# Changing a nanobody against Mediator subunit 31

The starting design is a 115-residue nanobody that sits on a mostly helical surface of its target, Mediator of RNA polymerase II transcription subunit 31.

Target sequence: MDRKEKRSGFETEEQQRTRFQVELEFVQCLANPNYLNFLAQRGIFKDQNFVNYLKYLQYWKEAKYAKFLKYPQCLHMLELLQYEHFRKELVNSQCAKFIDDQQLLHWQHYQRKRSALLQEQAEKTQAAKDGRQQSSQPGT

Starting design: QLQLVESGGGLVQAGGSMRLSCAASRNIDLSSMGWHRQAPGKQRELVAKILAILPTYADSVKGRFTISRDNTKNTVYLQMNSLKVEDTAVYYCAATPLFDFRTYWGQGTQVTVSS

The predicted pose of the binder on its target:
């Protein structure tokens, strides 16, 4: 009788922690279009059990889980992966290159915005040092 | 069963470098791969792990060790630079496949750092 063993394994904190850690790693890897292309070319998305697993992984969209994500853009990719047409297109390496290029353009835009904010703060600091600037309130 | 075979260990002087390799017997496309180490009289500890592109390192090795993988060869690597005597340990390759969530271990390879 393995009922007692199954109940113990069902409630094991170590097994639950391992599942959480591995799923945290995997869901974030979905942000990488080259990894998605690799999985598509290996036929992984043709397995209905795997497609059902991608549906299960949508629990990472809940705030209590999403807060652990270093690459929250993975949730957008997870949403796209729910569509069969997207999964089929991922076999084409040009699709992966297109997604990768859009992510790079987004990153370059983000860097330009960050640089502008840092320059604005530097100008406010210099103005305050010169004694000419009235209050440069954070809302500027 | 997933089998893991480590290689690349040996003797090295402090400040030196060494590269460990771990070959897997099946594809590791959906597996979290890692390196653990156990020094004499100590508990086994995580050194580094990676699934695809997301490495995690123990604080004691950050900036000195780099984990990488080649899924086409079913192989994971640990590049160890700026080695210290306290890095002396048996290094174990570990794999945790998605869906299995069971950790498989290699036999280990000895790394000895002499002063």
């Amino acid at each position: 009788m393995d009922r007692k063993e199954k109940r113990s394994g069902f409630e094991t904190e170590e097994q639950q922690r391992t599942r959480f850690q591995v799923e945290l790693e995997f869901v974030q890897c979905l942000a990488n279009p080259n990894y998605l292309n690799f999985l598509a070319q290996r036929g992984i998305f043709k397995d209905q059990n795997f497609v059902n697993y991608l549906k299960y992984l949508q629990y990472w969209k809940e705030a209590k889980y999403a807060k652990f994500l270093k690459y929250p853009q993975c949730l957008h990719m997870l949403e796209l992966l729910q569509y069969e047409h997207f999964r089929k297109e991922l076999v084409n390496s040009q699709c992966a290159k297109f997604i990768d290029d859009q992510q790079l353009l987004h990153w370059q835009h983000y860097q330009r915005k960050r640089s502008a904010l840092l320059q604005e703060q530097a100008e406010k600091t210099q103005a305050a040092k010169d004694g000419r600037q009235q209050s440069s309130q954070p809302g500027t | 069963q997933l089998q893991l075979v480590e290689s690349g260990g040996g003797l090295v002087q402090a400040g030196g470098s060494m590269r460990l390799s771990c070959a897997a017997s099946r594809n590791i496309d959906l597996s979290s791969m890692g390196w653990h180490r156990q020094a004499p009289g100590k508990q086994r500890e995580l050194v580094a792990k990676i699934l695809a592109i997301l490495p995690t390192y123990a604080d004691s090795v950050k900036g000195r060790f780099t984990i990488s993988r080649d899924n086409t060869k079913n192989t994971v690597y640990l590049q160890m630079n700026s080695l210290k005597v306290e890095d002396t340990a048996v290094y174990y390759c570990a794999a945790t496949p998605l869906f299995d969530f069971r950790t498989y271990w290699g036999q280990g390879t000895q790394v000895t750092v002499s002063s």

Numbering is sequential along each chain and follows no antibody scheme. In the binder's CDR1, D29 forms a salt bridge with target R42, while L30 lies against target F26, L39 and I44. In CDR2, binder K49 and L51 meet target E25. In CDR3, binder L98, F99 and F101 cover a hydrophobic patch that includes target V22, F26, F50 and Y53.

Every structure and binding outcome here is computed, not measured.

## Round 1: K49->Y

Does K49->Y reduce the binder's affinity for the target?

Result: Yes, predicted affinity falls sharply. Binder K49 rests against target E25, and with tyrosine there the nanobody has no reliable placement. A flexible, positive side chain probably suits this acidic neighbour better than a bulky neutral ring.

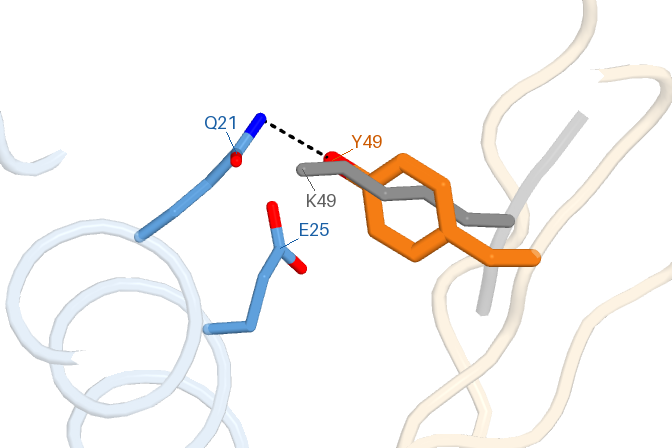
K49->Y is shown with the old side chain in gray, the new one in orange, and target Q21 and E25 in blue. The close-ups each come from a single predicted structure, whose polar contacts are dashed; the text counts only contacts that most of the models share.

## Round 2: N27->L/S32->G/L98->H

Would N27->L/S32->G/L98->H make a stronger or a weaker candidate?

Result: Much weaker, the prediction suggests. Beforehand, binder N27 grazes target R42, binder S32 hydrogen-bonds to target E25, and binder L98 lies on target F26 and Y53. Polar histidine may suit that patch poorly, but the variant's position is uncertain and no single change can be blamed.

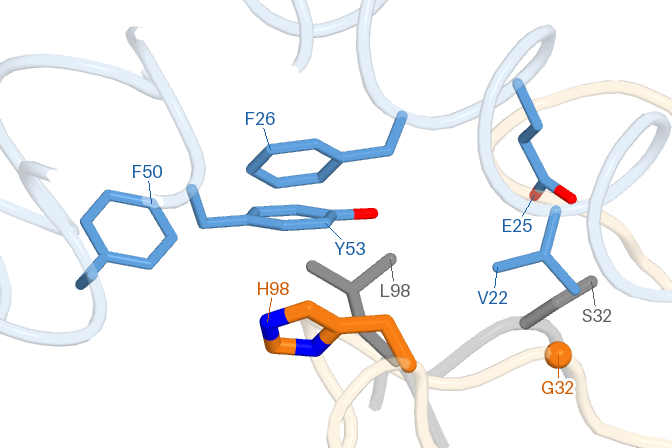
L98->H and S32->G are shown with target V22, E25, F26 and Y53.

## Round 3: D29->N/L51->I/F101->N

Would D29->N/L51->I/F101->N be preferred over the running best?

Result: No, the running best is predicted to bind far better. The changes remove the charge facing target R42, alter the branching beside target F26, and put a polar group where a ring covered target V22. Any of these could matter, and no dependable complex emerges.

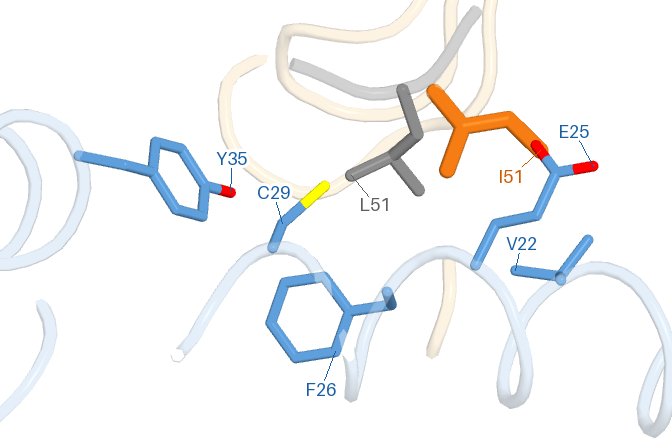
L51->I is shown with target E25, F26 and C29.

## Round 4: P97->D

In the model, does P97->D tighten or loosen the complex?

Result: It loosens the modelled complex. Neither side chain keeps hold of the target, yet binder S32 loses its hydrogen bond to target E25, and binder T96 and F101 leave target V22 and E23, respectively. Proline may act indirectly, by shaping CDR3.

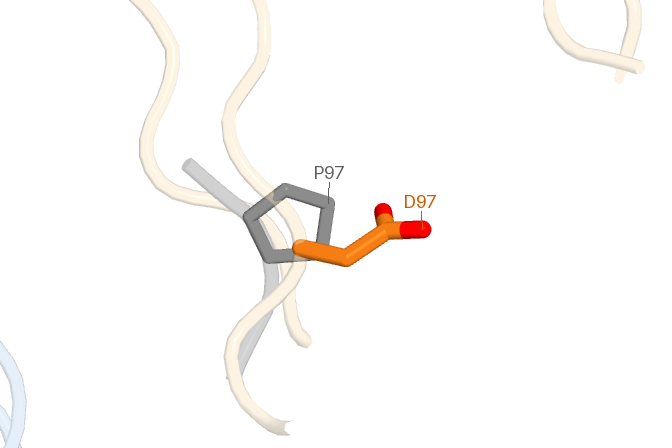
P97->D is shown, with no target residue near enough to draw.

## Round 5: D29->Q/A52->V/F99->V

Does D29->Q/A52->V/F99->V reduce affinity?

Result: Yes, computed affinity drops steeply. Glutamine cannot keep the salt bridge to target R42. One valine adds bulk beside target C29 and Y35, and the other shortens the reach toward target F50 and Y53. These possible costs cannot be separated, and the new contacts are uncertain.

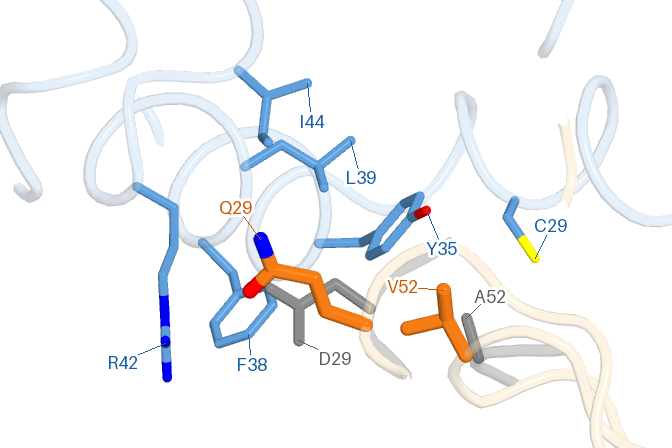
D29->Q and A52->V are shown with target C29, Y35, F38 and R42.

## Round 6: N27->E/A52->W/F101->Q

Is N27->E/A52->W/F101->Q a stronger or a weaker candidate?

Result: Weaker, by prediction, and with no settled placement. Glutamate adds charge near target R42, tryptophan may crowd target C29 and Y35, and glutamine gives up the ring lying on target R19 and V22. Their separate effects are unknown.

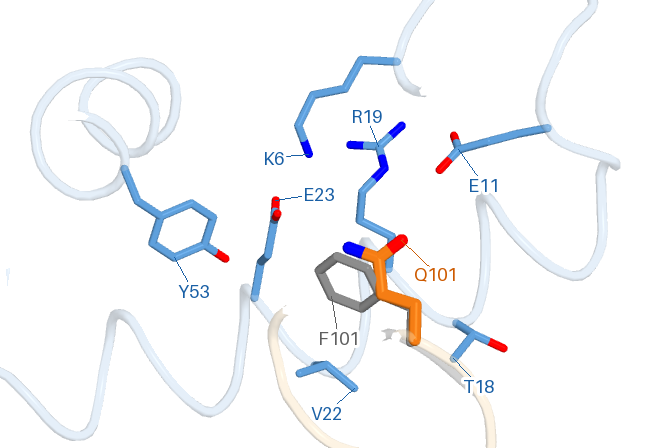
F101->Q is shown with target R19, V22 and E23.

## Round 7: D29->T

Would D29->T be preferred for engaging the target?

Result: No, the running best, still the starting design, is expected to bind far better. Binder D29 pairs with target R42, leans on target F38 and makes a backbone hydrogen bond to target Y35. The threonine variant cannot be placed reliably, plausibly because the negative charge is gone.

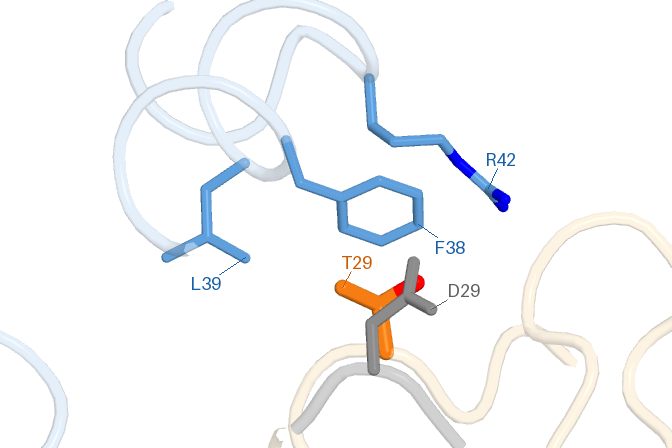
D29->T is shown with target F38, L39 and R42.

## Round 8: L51->N/A52->G/L98->I

Does L51->N/A52->G/L98->I tighten or loosen the complex?

Result: It tightens the modelled complex, and all three changes enter the running best. Where leucine offered only packing, binder N51 hydrogen-bonds to target E25 and the backbone of target V22. Binder I98 keeps target F26 and Y53 and adds V22. Binder G52 only brushes target C29 and Y35, while its neighbour I53 gains contact with that tyrosine.

These gains appear to outweigh the losses, as binder S32, L54 and F101 let go of target E25, Y71 and E23, respectively. This round alone cannot divide the credit.

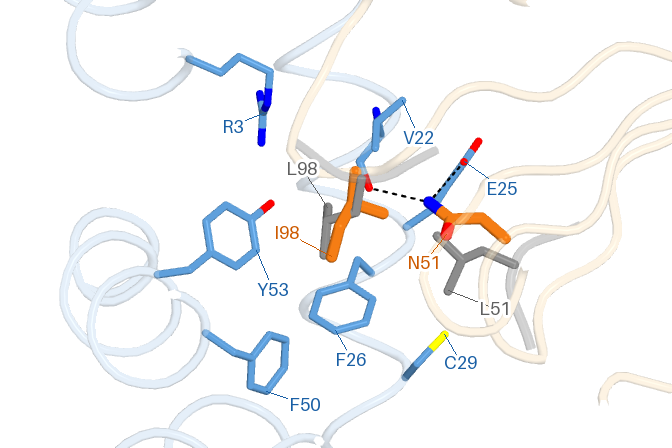
L51->N and L98->I are shown with target V22, E25, F26 and Y53.

## Round 9: I98->V

Does I98->V lower affinity for the target?

Result: Yes, predicted affinity decreases. Valine still meets target V22 and Y53 but loses F26. Isoleucine's extra carbon probably supplies the reach to that ring, and binder I98 stays.

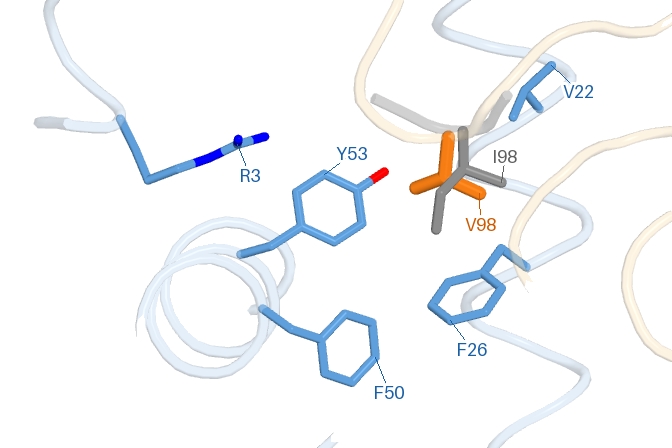
I98->V is shown with target V22, F26 and Y53.

## Round 10: D29->G/G52->R/D100->G

Would D29->G/G52->R/D100->G be a stronger or a weaker candidate?

Result: Far weaker in the model, which finds no convincing arrangement. The acid paired with target R42 disappears, and a long arginine replaces glycine near target C29 and Y35. Binder D100 has no lasting target contact, though glycine there might make CDR3 floppier. Each change could contribute.

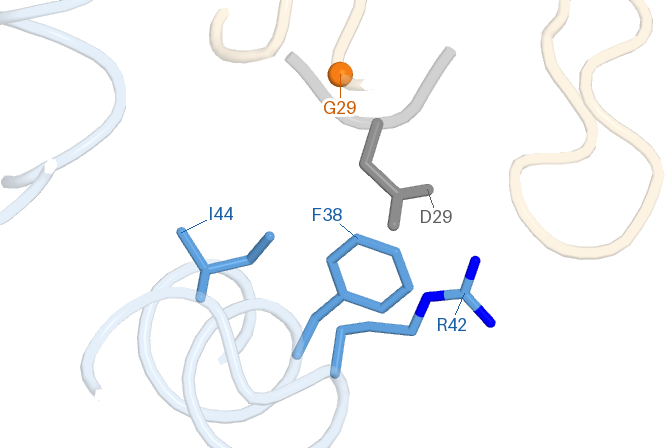
D29->G, laid onto the earlier design's pose, is shown with target F38, R42 and I44.

## Round 11: F99->L

Would F99->L be preferred over the running best?

Result: Yes, it is predicted to bind better and is carried forward. Leucine keeps target Y53 and gives up target F50, while binder N51 gains packing against target F26. The smaller side chain may let the loops settle more comfortably, though the contacts do not fully explain the gain.

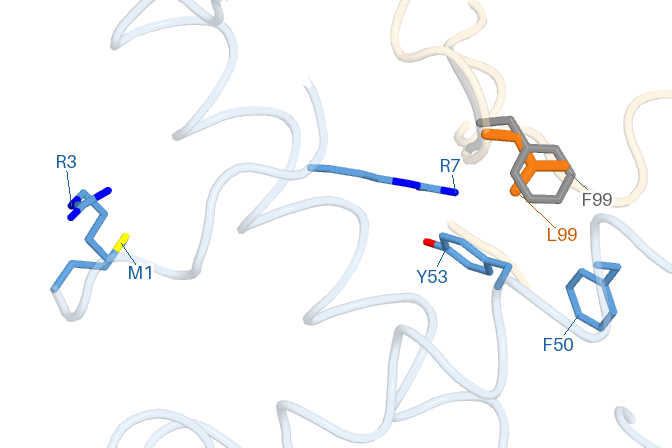
F99->L is shown with target F50 and Y53.

## Round 12: D29->W/N51->T/F101->D

Does D29->W/N51->T/F101->D tighten or loosen the complex?

Result: It greatly loosens the modelled complex, leaving its geometry in doubt. Tryptophan cannot form the salt bridge to target R42, threonine may fall short of asparagine's hydrogen-bond partners, and aspartate brings charge toward hydrophobic target V22. All three loops change together, so the cause is unresolved.

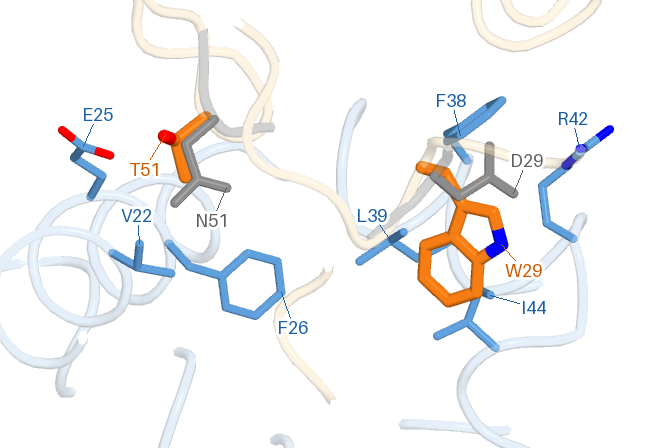
D29->W and N51->T, laid onto the earlier design's pose, are shown with target V22, E25, F38 and R42.

## Round 13: F101->L

Does F101->L reduce the binder's affinity?

Result: No, predicted affinity increases, and the change joins the running best. Leucine touches target R19 and V22 just as phenylalanine does. It may fit the helix more easily, but the contacts alone reveal no reason.

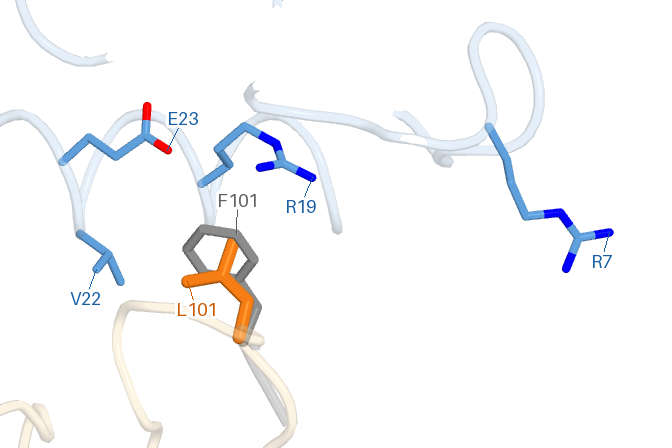
F101->L is shown with target R19, V22 and E23.

## Round 14: L30->I

Would L30->I give a stronger or a weaker candidate?

Result: Weaker, as computed, so binder L30 remains. Isoleucine retains target F26 and F50 but loses I44. The two side chains are the same size, which suggests that the position of the branch matters here.

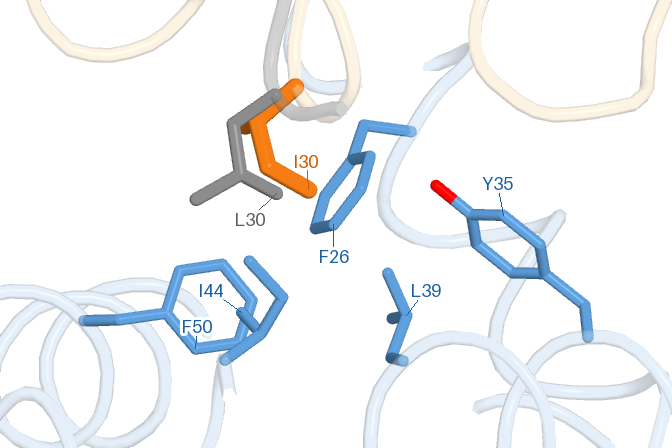
L30->I is shown with target F26, I44 and F50.

## Round 15: N51->L

Would N51->L, restoring the starting residue, be preferred?

Result: No, the running best is predicted to bind better. Leucine lies against target V22, E25 and F26 but loses asparagine's hydrogen bonds. This isolates one change from round 8 and suggests that those bonds are worth more than hydrophobic contact alone.

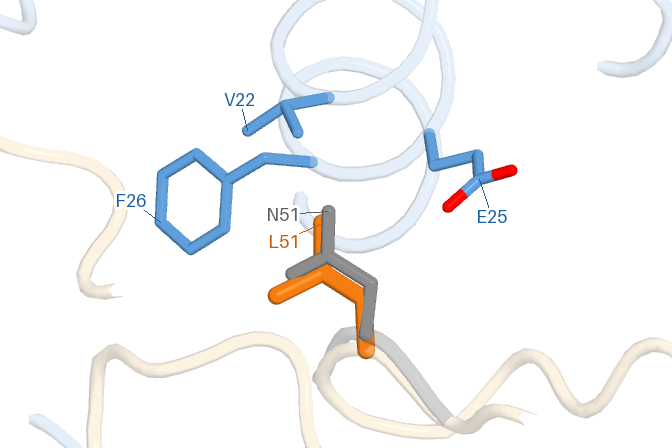
N51->L is shown with target V22, E25 and F26.

## Round 16: N27->Q

Does N27->Q tighten or loosen the complex?

Result: Neither; modelled binding is about the same, and binder N27 stays. Asparagine skims target R42, and glutamine skims both R42 and I44, while binder L54 loses target C29. Such glancing contact at binder position 27 seems to count for little.

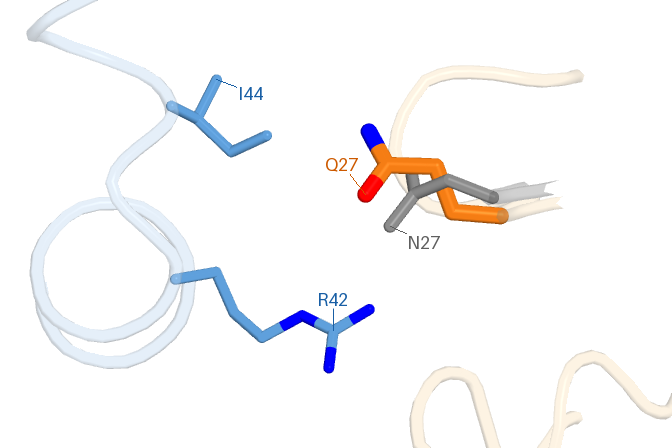
N27->Q is shown with target R42 and I44.

## The final design

The best design overall carries L51->N/A52->G/L98->I/F99->L/F101->L. It is predicted to bind far better than the start, with a confidently modelled interface.

Final sequence: QLQLVESGGGLVQAGGSMRLSCAASRNIDLSSMGWHRQAPGKQRELVAKINGILPTYADSVKGRFTISRDNTKNTVYLQMNSLKVEDTAVYYCAATPILDLRTYWGQGTQVTVSS

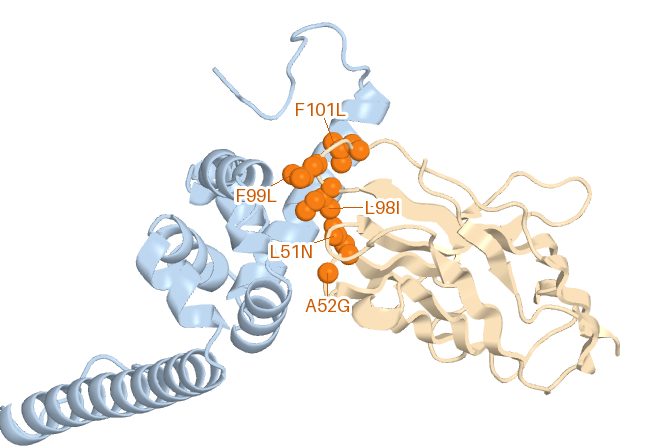
The whole final complex is shown with the target in pale blue, the binder in pale orange, and side chains that differ from the start as orange spheres.

## What this target wants

The predictions favor matched polar partners: binder D29 in a salt bridge with target R42, binder K49 in another with target E25, and binder N51 hydrogen-bonded to target E25 and the V22 backbone.

Around them, they favor aliphatic side chains of particular shapes. Binder L30 fits target F26, I44 and F50, and binder I98 spans target V22, F26 and Y53. Leucine is preferred to phenylalanine at binder positions 99 and 101, facing target Y53 and the R19 and V22 pair. Binder I53, L54 and N71 extend the interface over target C29, Y35 and F38.

In the binder, the predictions argue against removing the charge at 29 or 49, returning 51 to leucine, moving the branch at 30, shortening 98, or exchanging P97 for aspartate. A small residue at 52 and nonpolar ones at 98 and 101 also look preferable, although that evidence comes only from combined changes.